The target was a pyridoxamine 5'-phosphate oxidase family protein from Acidimicrobiia: MGTVAGDTVPWADFEHADPTLARLVQERLESHRHAVLATLRTDGSPRLSGMEAPIRSGQLWLAMTPGSLKAEDLGRDPRYSLHSAPDSEDLSEGDARIDGVVLAADPGQQAEFVAGHRYHVEDPSIMELYLALIKGVVLVRVLEDSLLIESWTPSRGRSTQRRQ

The starting design was a 65-residue minibinder: GDEESKKLIARLVKKNFGTSERAKKLYRAFVKYLKEQGFMGKLNEDELEWLLEDFSFDLDESEYN

This is the structural model for those sequences.
Amino acid sequence: MGTVAGDTVPWADFEHADPTLARLVQERLESHRHAVLATLRTDGSPRLSGMEAPIRSGQLWLAMTPGSLKAEDLGRDPRYSLHSAPDSEDLSEGDARIDGVVLAADPGQQAEFVAGHRYHVEDPSIMELYLALIKGVVLVRVLEDSLLIESWTPSRGRSTQRRQ
Amino acid sequence: GDEESKKLIARLVKKNFGTSERAKKLYRAFVKYLKEQGFMGKLNEDELEWLLEDFSFDLDESEYN
């Protein structure tokens, strides 16, 4: 649908290809209400923002204040990185990161998202919504006393690295 | 009106961010934002609270400019 990134997929495609990894990544992203979003300023420097990033109806959504600095960044350059709230020191639950590009939600998608939101929202224009397409995913956790690093891309699928 | 909305916003800022100088700066910036967007006086408490939380992440950025 979008032509911005040739090797990106919506959440549903990632989930279908690797449901076990998708479940773990989703659990990390939903461990706190806000994840950390990285966008690019005009000069190319990084901006980090807390933001709501729910997974619903086969999509990873990025919801933000209309006209916010992060929204202006994405309007200029759709590339993002999204990191779960950092886990505890032992990484027993782990950290997740997703990289990709965004597409602006259409009005129907926006109305659907607002209708399911935990706050009572009557005016959907209070949220600027993007669909996060996925170029790559990384999950890092401690499992059986070693560091397990799992990555996934649409073309390669899952790759696992274990460090002692 | 505007005064009633400002009272609600002040209560939300105090509830979620306290009464520090940063919180006062946030209040002023958020009210300005709402007026610029045409939202002042038109949003319910849940809408204001959501916007305020998300808006607050931009405020610290302005300290560098």

The site comprised target strand residues Gly50, Ala63 and Met64, the stretch from Thr65 to Lys70, the segment from Tyr119 to Met127, and Arg33 and His34. The binder met it mainly through helix 3. All structures and binding effects described here were computed, not measured. Each round mutated the best design so far, called the reference.

## Round 1

The binder received tryptophan in place of Tyr33, which touched target Thr65 and Pro66, and valine in place of Phe57, which lay against target His34 and Gly50. According to the prediction, it held the target less well. No reliable pose emerged to explain why.

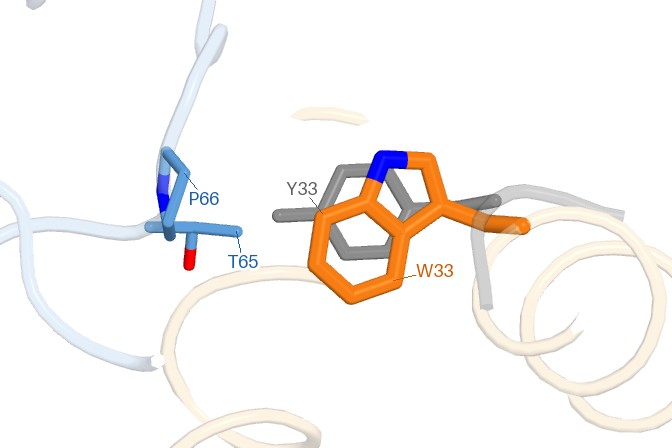
Tryptophan in place of binder Tyr33 near target Thr65 and Pro66, with the old side chain gray, the new one orange and target residues blue. Here and below, any dashes link polar atoms that lie close in one sampled model; the text follows the consensus of the predictions, so the two can differ.

## Round 2

Helix 3 took glutamine in place of Glu47, which hydrogen-bonded to the target backbone at Glu122 and Asp123, and methionine in place of Trp50, which packed among target Ala63, Met64, Tyr119 and Met127. The variant was expected to bind less tightly than the reference. Its placement was uncertain, but losing a charged acceptor or a broad ring could have been responsible.

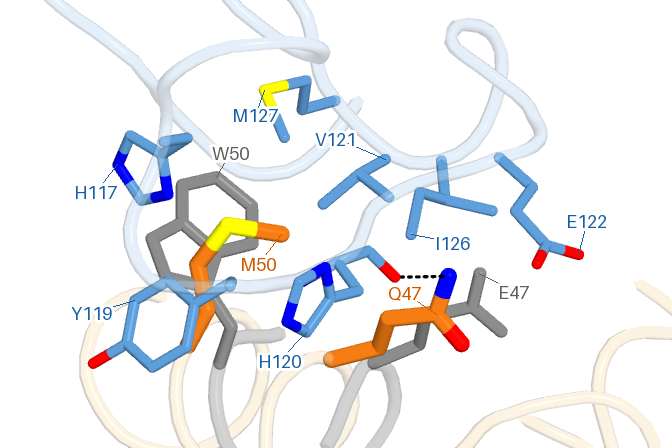
Glutamine at binder position 47 and methionine at 50, with target Tyr119, Glu122 and Met127.

## Round 3

The mutations were tryptophan in place of Phe39, a loop residue touching target Ile126, and glutamine in place of Phe57, beside target His34 and Gly50. Predicted binding improved, and both were kept. Gln57 retained those neighbours, while Trp39 additionally reached target Pro66 and Ser125. The wider ring may have helped, though neither mutation was tested alone.

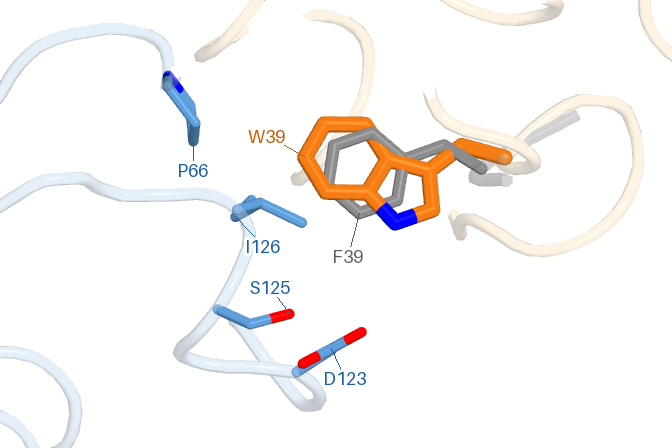
Tryptophan at binder position 39, with target Pro66, Ser125 and Ile126.

## Round 4

Isoleucine was put in place of Glu53, which paired with target Arg33 and Arg118 and touched Tyr119 but lay near the like-charged Glu52. Aspartate came in place of Leu59, which lacked stable target contacts. The prediction showed a better hold, and this became the reference. Ile53 packed against target Arg33, while Asp59 formed no lasting contact. Relief of charge repulsion perhaps outweighed the lost salt bridges.

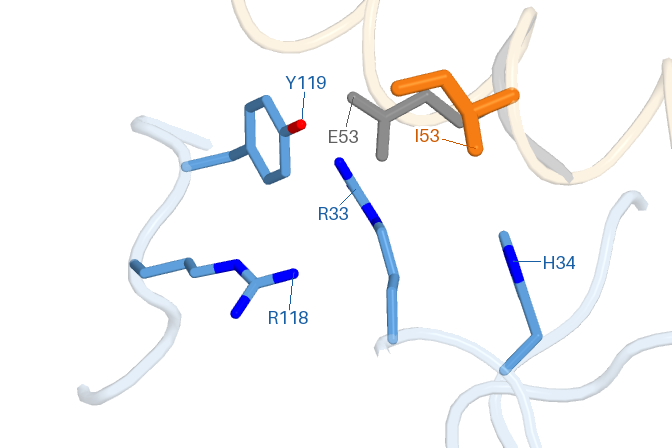
Isoleucine at binder position 53, with target Arg33, Arg118 and Tyr119.

## Round 5

The binder took proline in place of Tyr33 (against target Thr65 and Pro66), lysine in place of Leu43 (against Ile126) and lysine in place of Asp46 (against Tyr119 and His120). The variant was expected to bind far less tightly. Lys43 gained a salt bridge to target Asp123, but Pro33 lost contact, and positions 44 and 46 lost their hydrogen bonds to the target's His120 backbone. Proline may also have distorted helix 2.

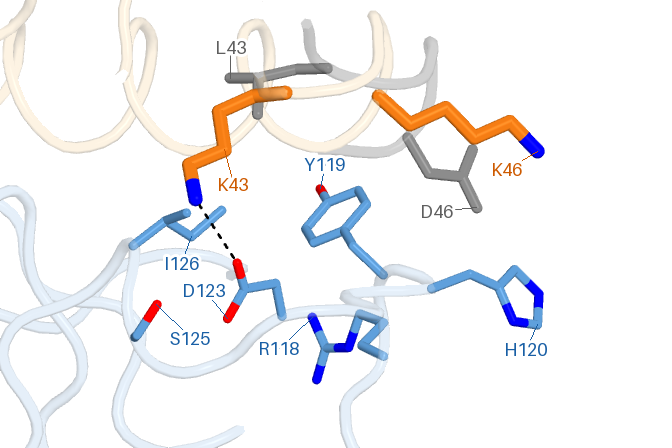
Lysines at binder positions 43 and 46, with target His120, Asp123 and Ile126.

## Round 6

Serine was introduced in place of Asn44, which hydrogen-bonded to the target's His120 backbone, and aspartate in place of Glu49, which rested on target Tyr119. Modelled binding worsened. Asp49 added a hydrogen bond to Tyr119, but Ser44 only grazed His120, possibly being too short to bond with it.

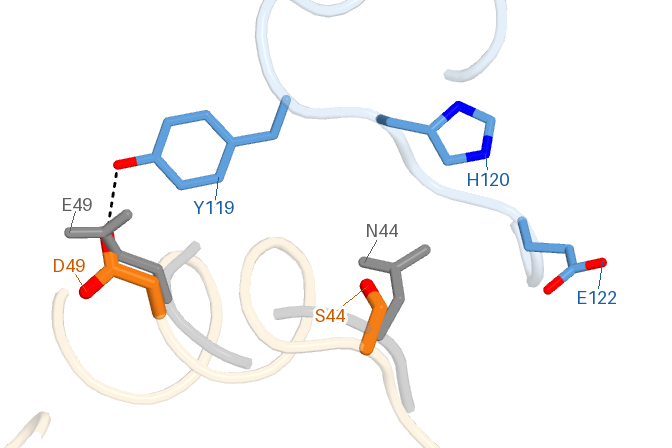
Serine at binder position 44 and aspartate at 49, with target Tyr119 and His120.

## Round 7

The sole mutation was isoleucine in place of Asp54, which hydrogen-bonded to target Thr65 and formed a salt bridge with Lys70. According to the prediction, it made the binder much worse at holding the target. Ile54 packed among target Ala63, Met64, Thr65 and Met127, and binder Trp50 shifted off Ala63 and Met64. Hydrophobic contact apparently could not replace the carboxylate's bonds.

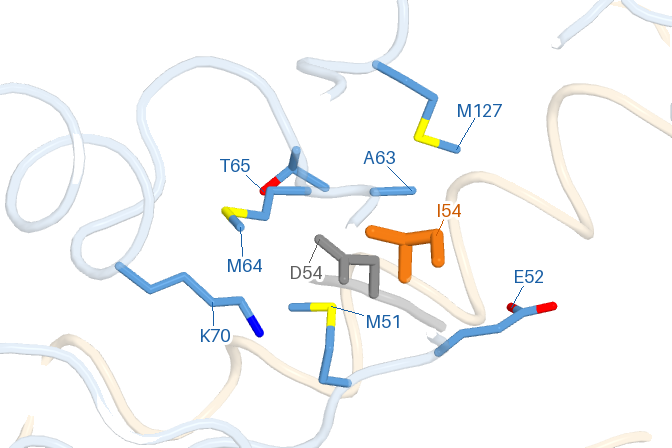
Isoleucine at binder position 54, with target Met64, Thr65 and Lys70.

## Round 8

This round combined glutamate in place of Tyr33 (against target Thr65 and Pro66), valine in place of Glu49 (against Tyr119) and tyrosine in place of Asp54 (bonded to Thr65 and Lys70). Much weaker binding than the reference's was expected. The binder could not be placed with confidence, although losing Asp54 again was a plausible cause.

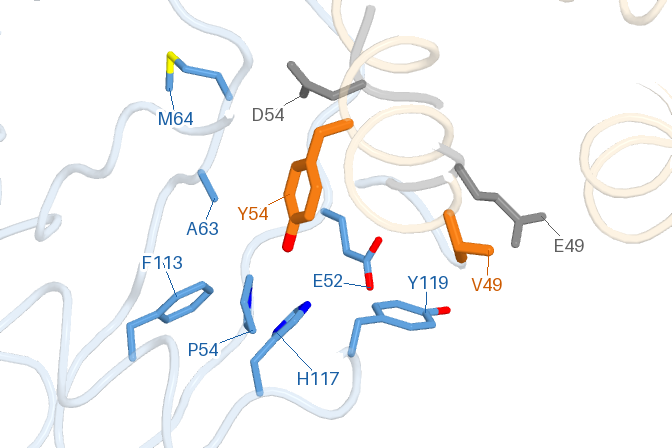
Valine at binder position 49 and tyrosine at 54, with target Ala63, Met64 and Tyr119.

## Round 9

Helix 3 received threonine in place of Leu51, which touched target Thr65 and Ile126. Computed binding worsened. Thr51 reached only Thr65, and binder Tyr33 and Phe55 lost their contacts with that residue. Leucine's longer nonpolar side chain probably bridged the two target segments better.

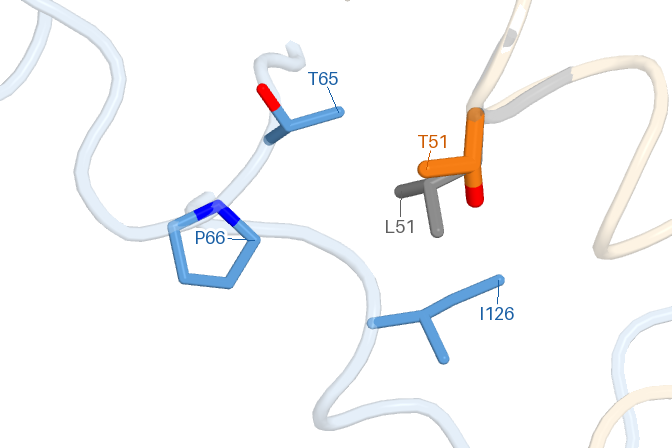
Threonine at binder position 51, with target Thr65 and Ile126.

## Round 10

Tyrosine went in place of Glu47, bonded to the target backbone at Glu122 and Asp123, and phenylalanine in place of Glu61, which paired with target Arg47 and touched Leu69. The prediction showed a far poorer hold. Tyr47 bonded to the target's Ile126 backbone instead, Phe61 lost contact, and binder Asp46 left target His120. Neither ring seemed able to substitute for a carboxylate.

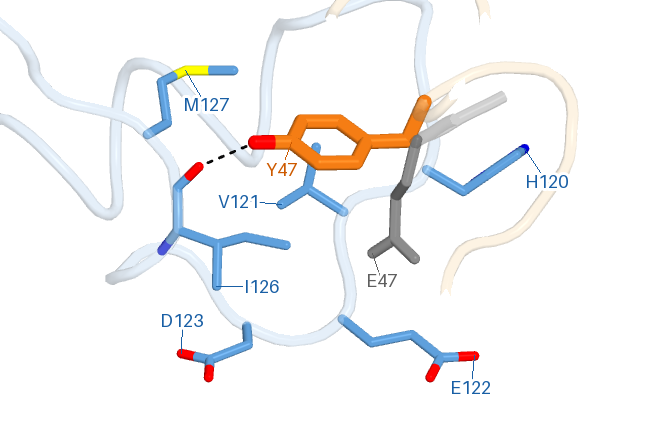
Tyrosine at binder position 47, with target Glu122, Asp123 and Ile126.

## Round 11

The mutations were methionine in place of Tyr33 (against target Thr65 and Pro66), arginine in place of Gln57 (against His34 and Gly50) and tyrosine in place of Glu61 (paired with Arg47). The variant was expected to bind far less tightly. Arg57 added a backbone hydrogen bond to target Gly50, but Met33 and Tyr61 both disengaged, which probably cost more.

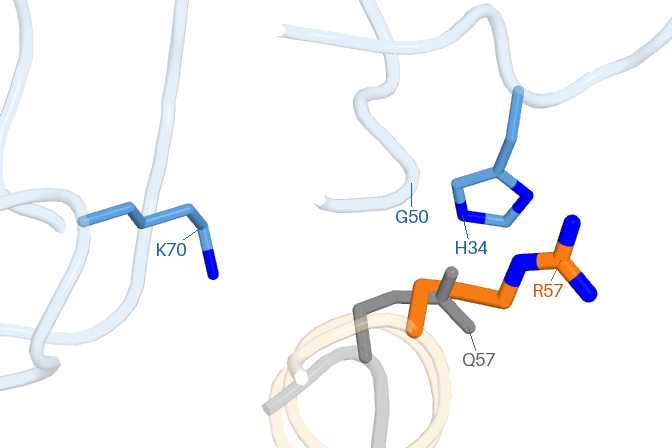
Arginine at binder position 57, with target His34, Gly50 and Lys70.

## Round 12

The binder took lysine in place of Glu36, which had no regular target partner, and lysine in place of Gln57, beside target His34 and Gly50. Predicted binding worsened. Both positions' contacts were unchanged and offered no explanation.

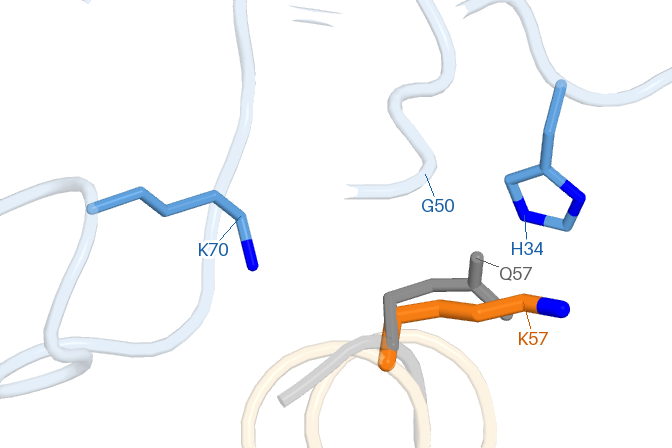
Lysine at binder position 57, with target His34, Gly50 and Lys70.

## Round 13

Lysine in place of Gln57, again beside target His34 and Gly50, was paired with leucine in place of Tyr64, which brushed target Arg41. According to the prediction, the binder held the target less well. Lys57 kept its neighbours, and Leu64 made no stable contact. A positive charge at 57 may have been unfavorable near target Lys70, though it was never tested alone.

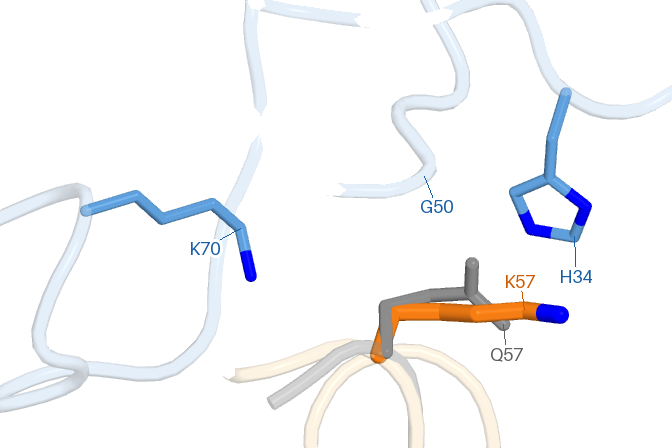
Lysine at binder position 57 in this variant, with target His34, Gly50 and Lys70.

## Round 14

Lysine was placed at 49 instead of glutamate, which rested on target Tyr119, with methionine in place of Asp54, bonded to target Thr65 and Lys70. The variant was expected to bind less tightly. Lys49 stayed on Tyr119, but Met54 packed only against target Glu52, again suggesting that the aspartate's polar bonds mattered.

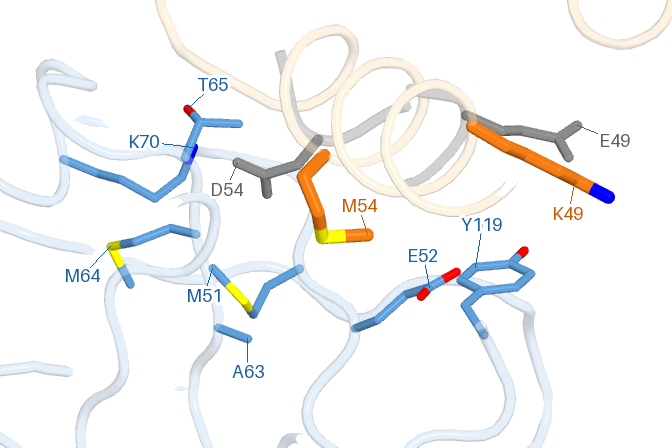
Lysine at binder position 49 and methionine at 54, with target Glu52, Thr65, Lys70 and Tyr119.

## Round 15

Helix 4 received lysine in place of Glu63, which made no persistent target contact. Modelled binding improved, and the mutation was retained. Lys63 also lacked a partner, although binder Asp60 now touched target Leu69. The contacts explained little; reducing the negative charge of this acidic stretch may have helped.

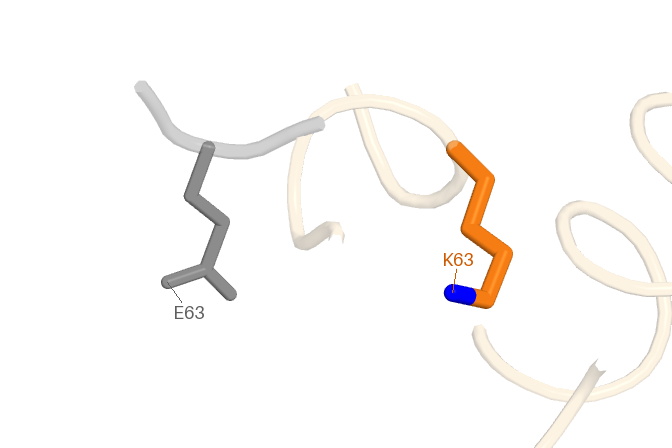
Lysine in place of binder Glu63, with the old binder laid onto the new pose and no target residue near enough to draw.

## Round 16

The single mutation was phenylalanine in place of Trp50, which touched target Ala63, Met64, His117, Tyr119, Ile126 and Met127. The prediction showed a poorer hold. Phe50 no longer reached His117 or Ile126, so the smaller ring probably underfilled the space.

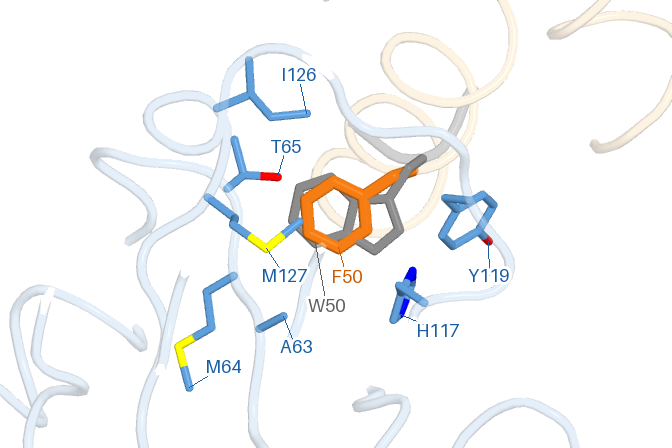
Phenylalanine at binder position 50, with target Ala63, Met64, His117, Tyr119, Ile126 and Met127.

## Round 17

The binder took isoleucine in place of Leu8 and arginine in place of Lys25, both without stable target contacts, and asparagine in place of Asp60, which touched target Leu69. The variant was expected to bind more tightly and became the reference. Ile8 and Arg25 remained unengaged, while Asn60 packed against target Ser68 and hydrogen-bonded to the Leu69 backbone. Binder Lys63 now bonded to target Gly67 and Glu72, although Asp59 lost contacts with target Arg41 and Arg47. Asparagine's amide, a donor that aspartate lacks, may have contributed, but its effect was not isolated.

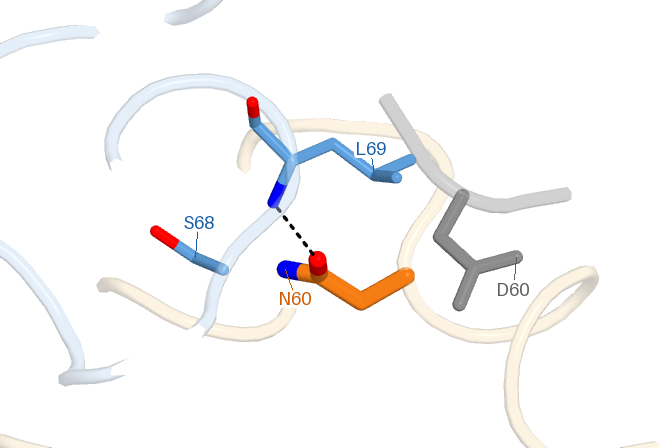
Asparagine at binder position 60, with target Ser68 and Leu69.

## The resulting design

The best design carried the mutations of rounds 3, 4, 15 and 17: GDEESKKIIARLVKKNFGTSERAKRLYRAFVKYLKEQGWMGKLNEDELEWLLIDFSQDDNESKYN

It was predicted to bind far better than the starting design, with a confidently modelled interface.

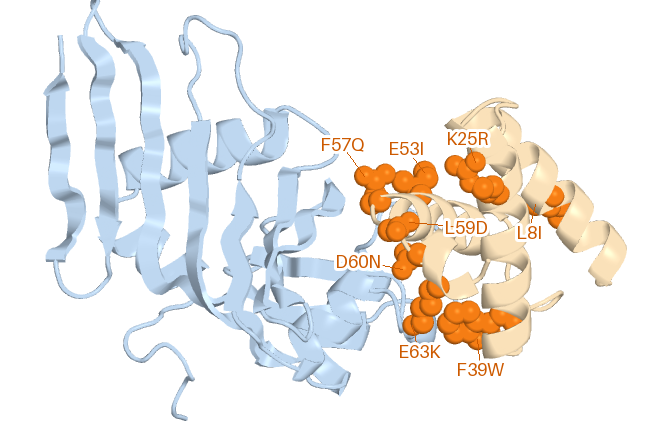
The final complex, with the target pale blue, the binder pale orange and side chains differing from the start as orange spheres.

The predictions favored a hydrophobic centre, with binder Trp50 between target Met64 and Tyr119 and Leu51 spanning target Thr65 and Ile126, flanked by the aromatic Tyr33 and Trp39. Around it they favored polar anchors, above all Asp54 for target Thr65 and Lys70. With less direct support, they also favored Asn44, Asp46 and Glu47 along the target backbone from His120 to Asp123, uncharged Ile53 and Gln57, and Asn60 and Lys63 facing target Gly67 to Glu72.

They disfavored smaller side chains at binder positions 50 and 51 and hydrophobic ones at 54. Replacing Tyr33, placing rings at 47 or 61, and putting a positive charge at 57 also fared poorly, though only in combination with other mutations.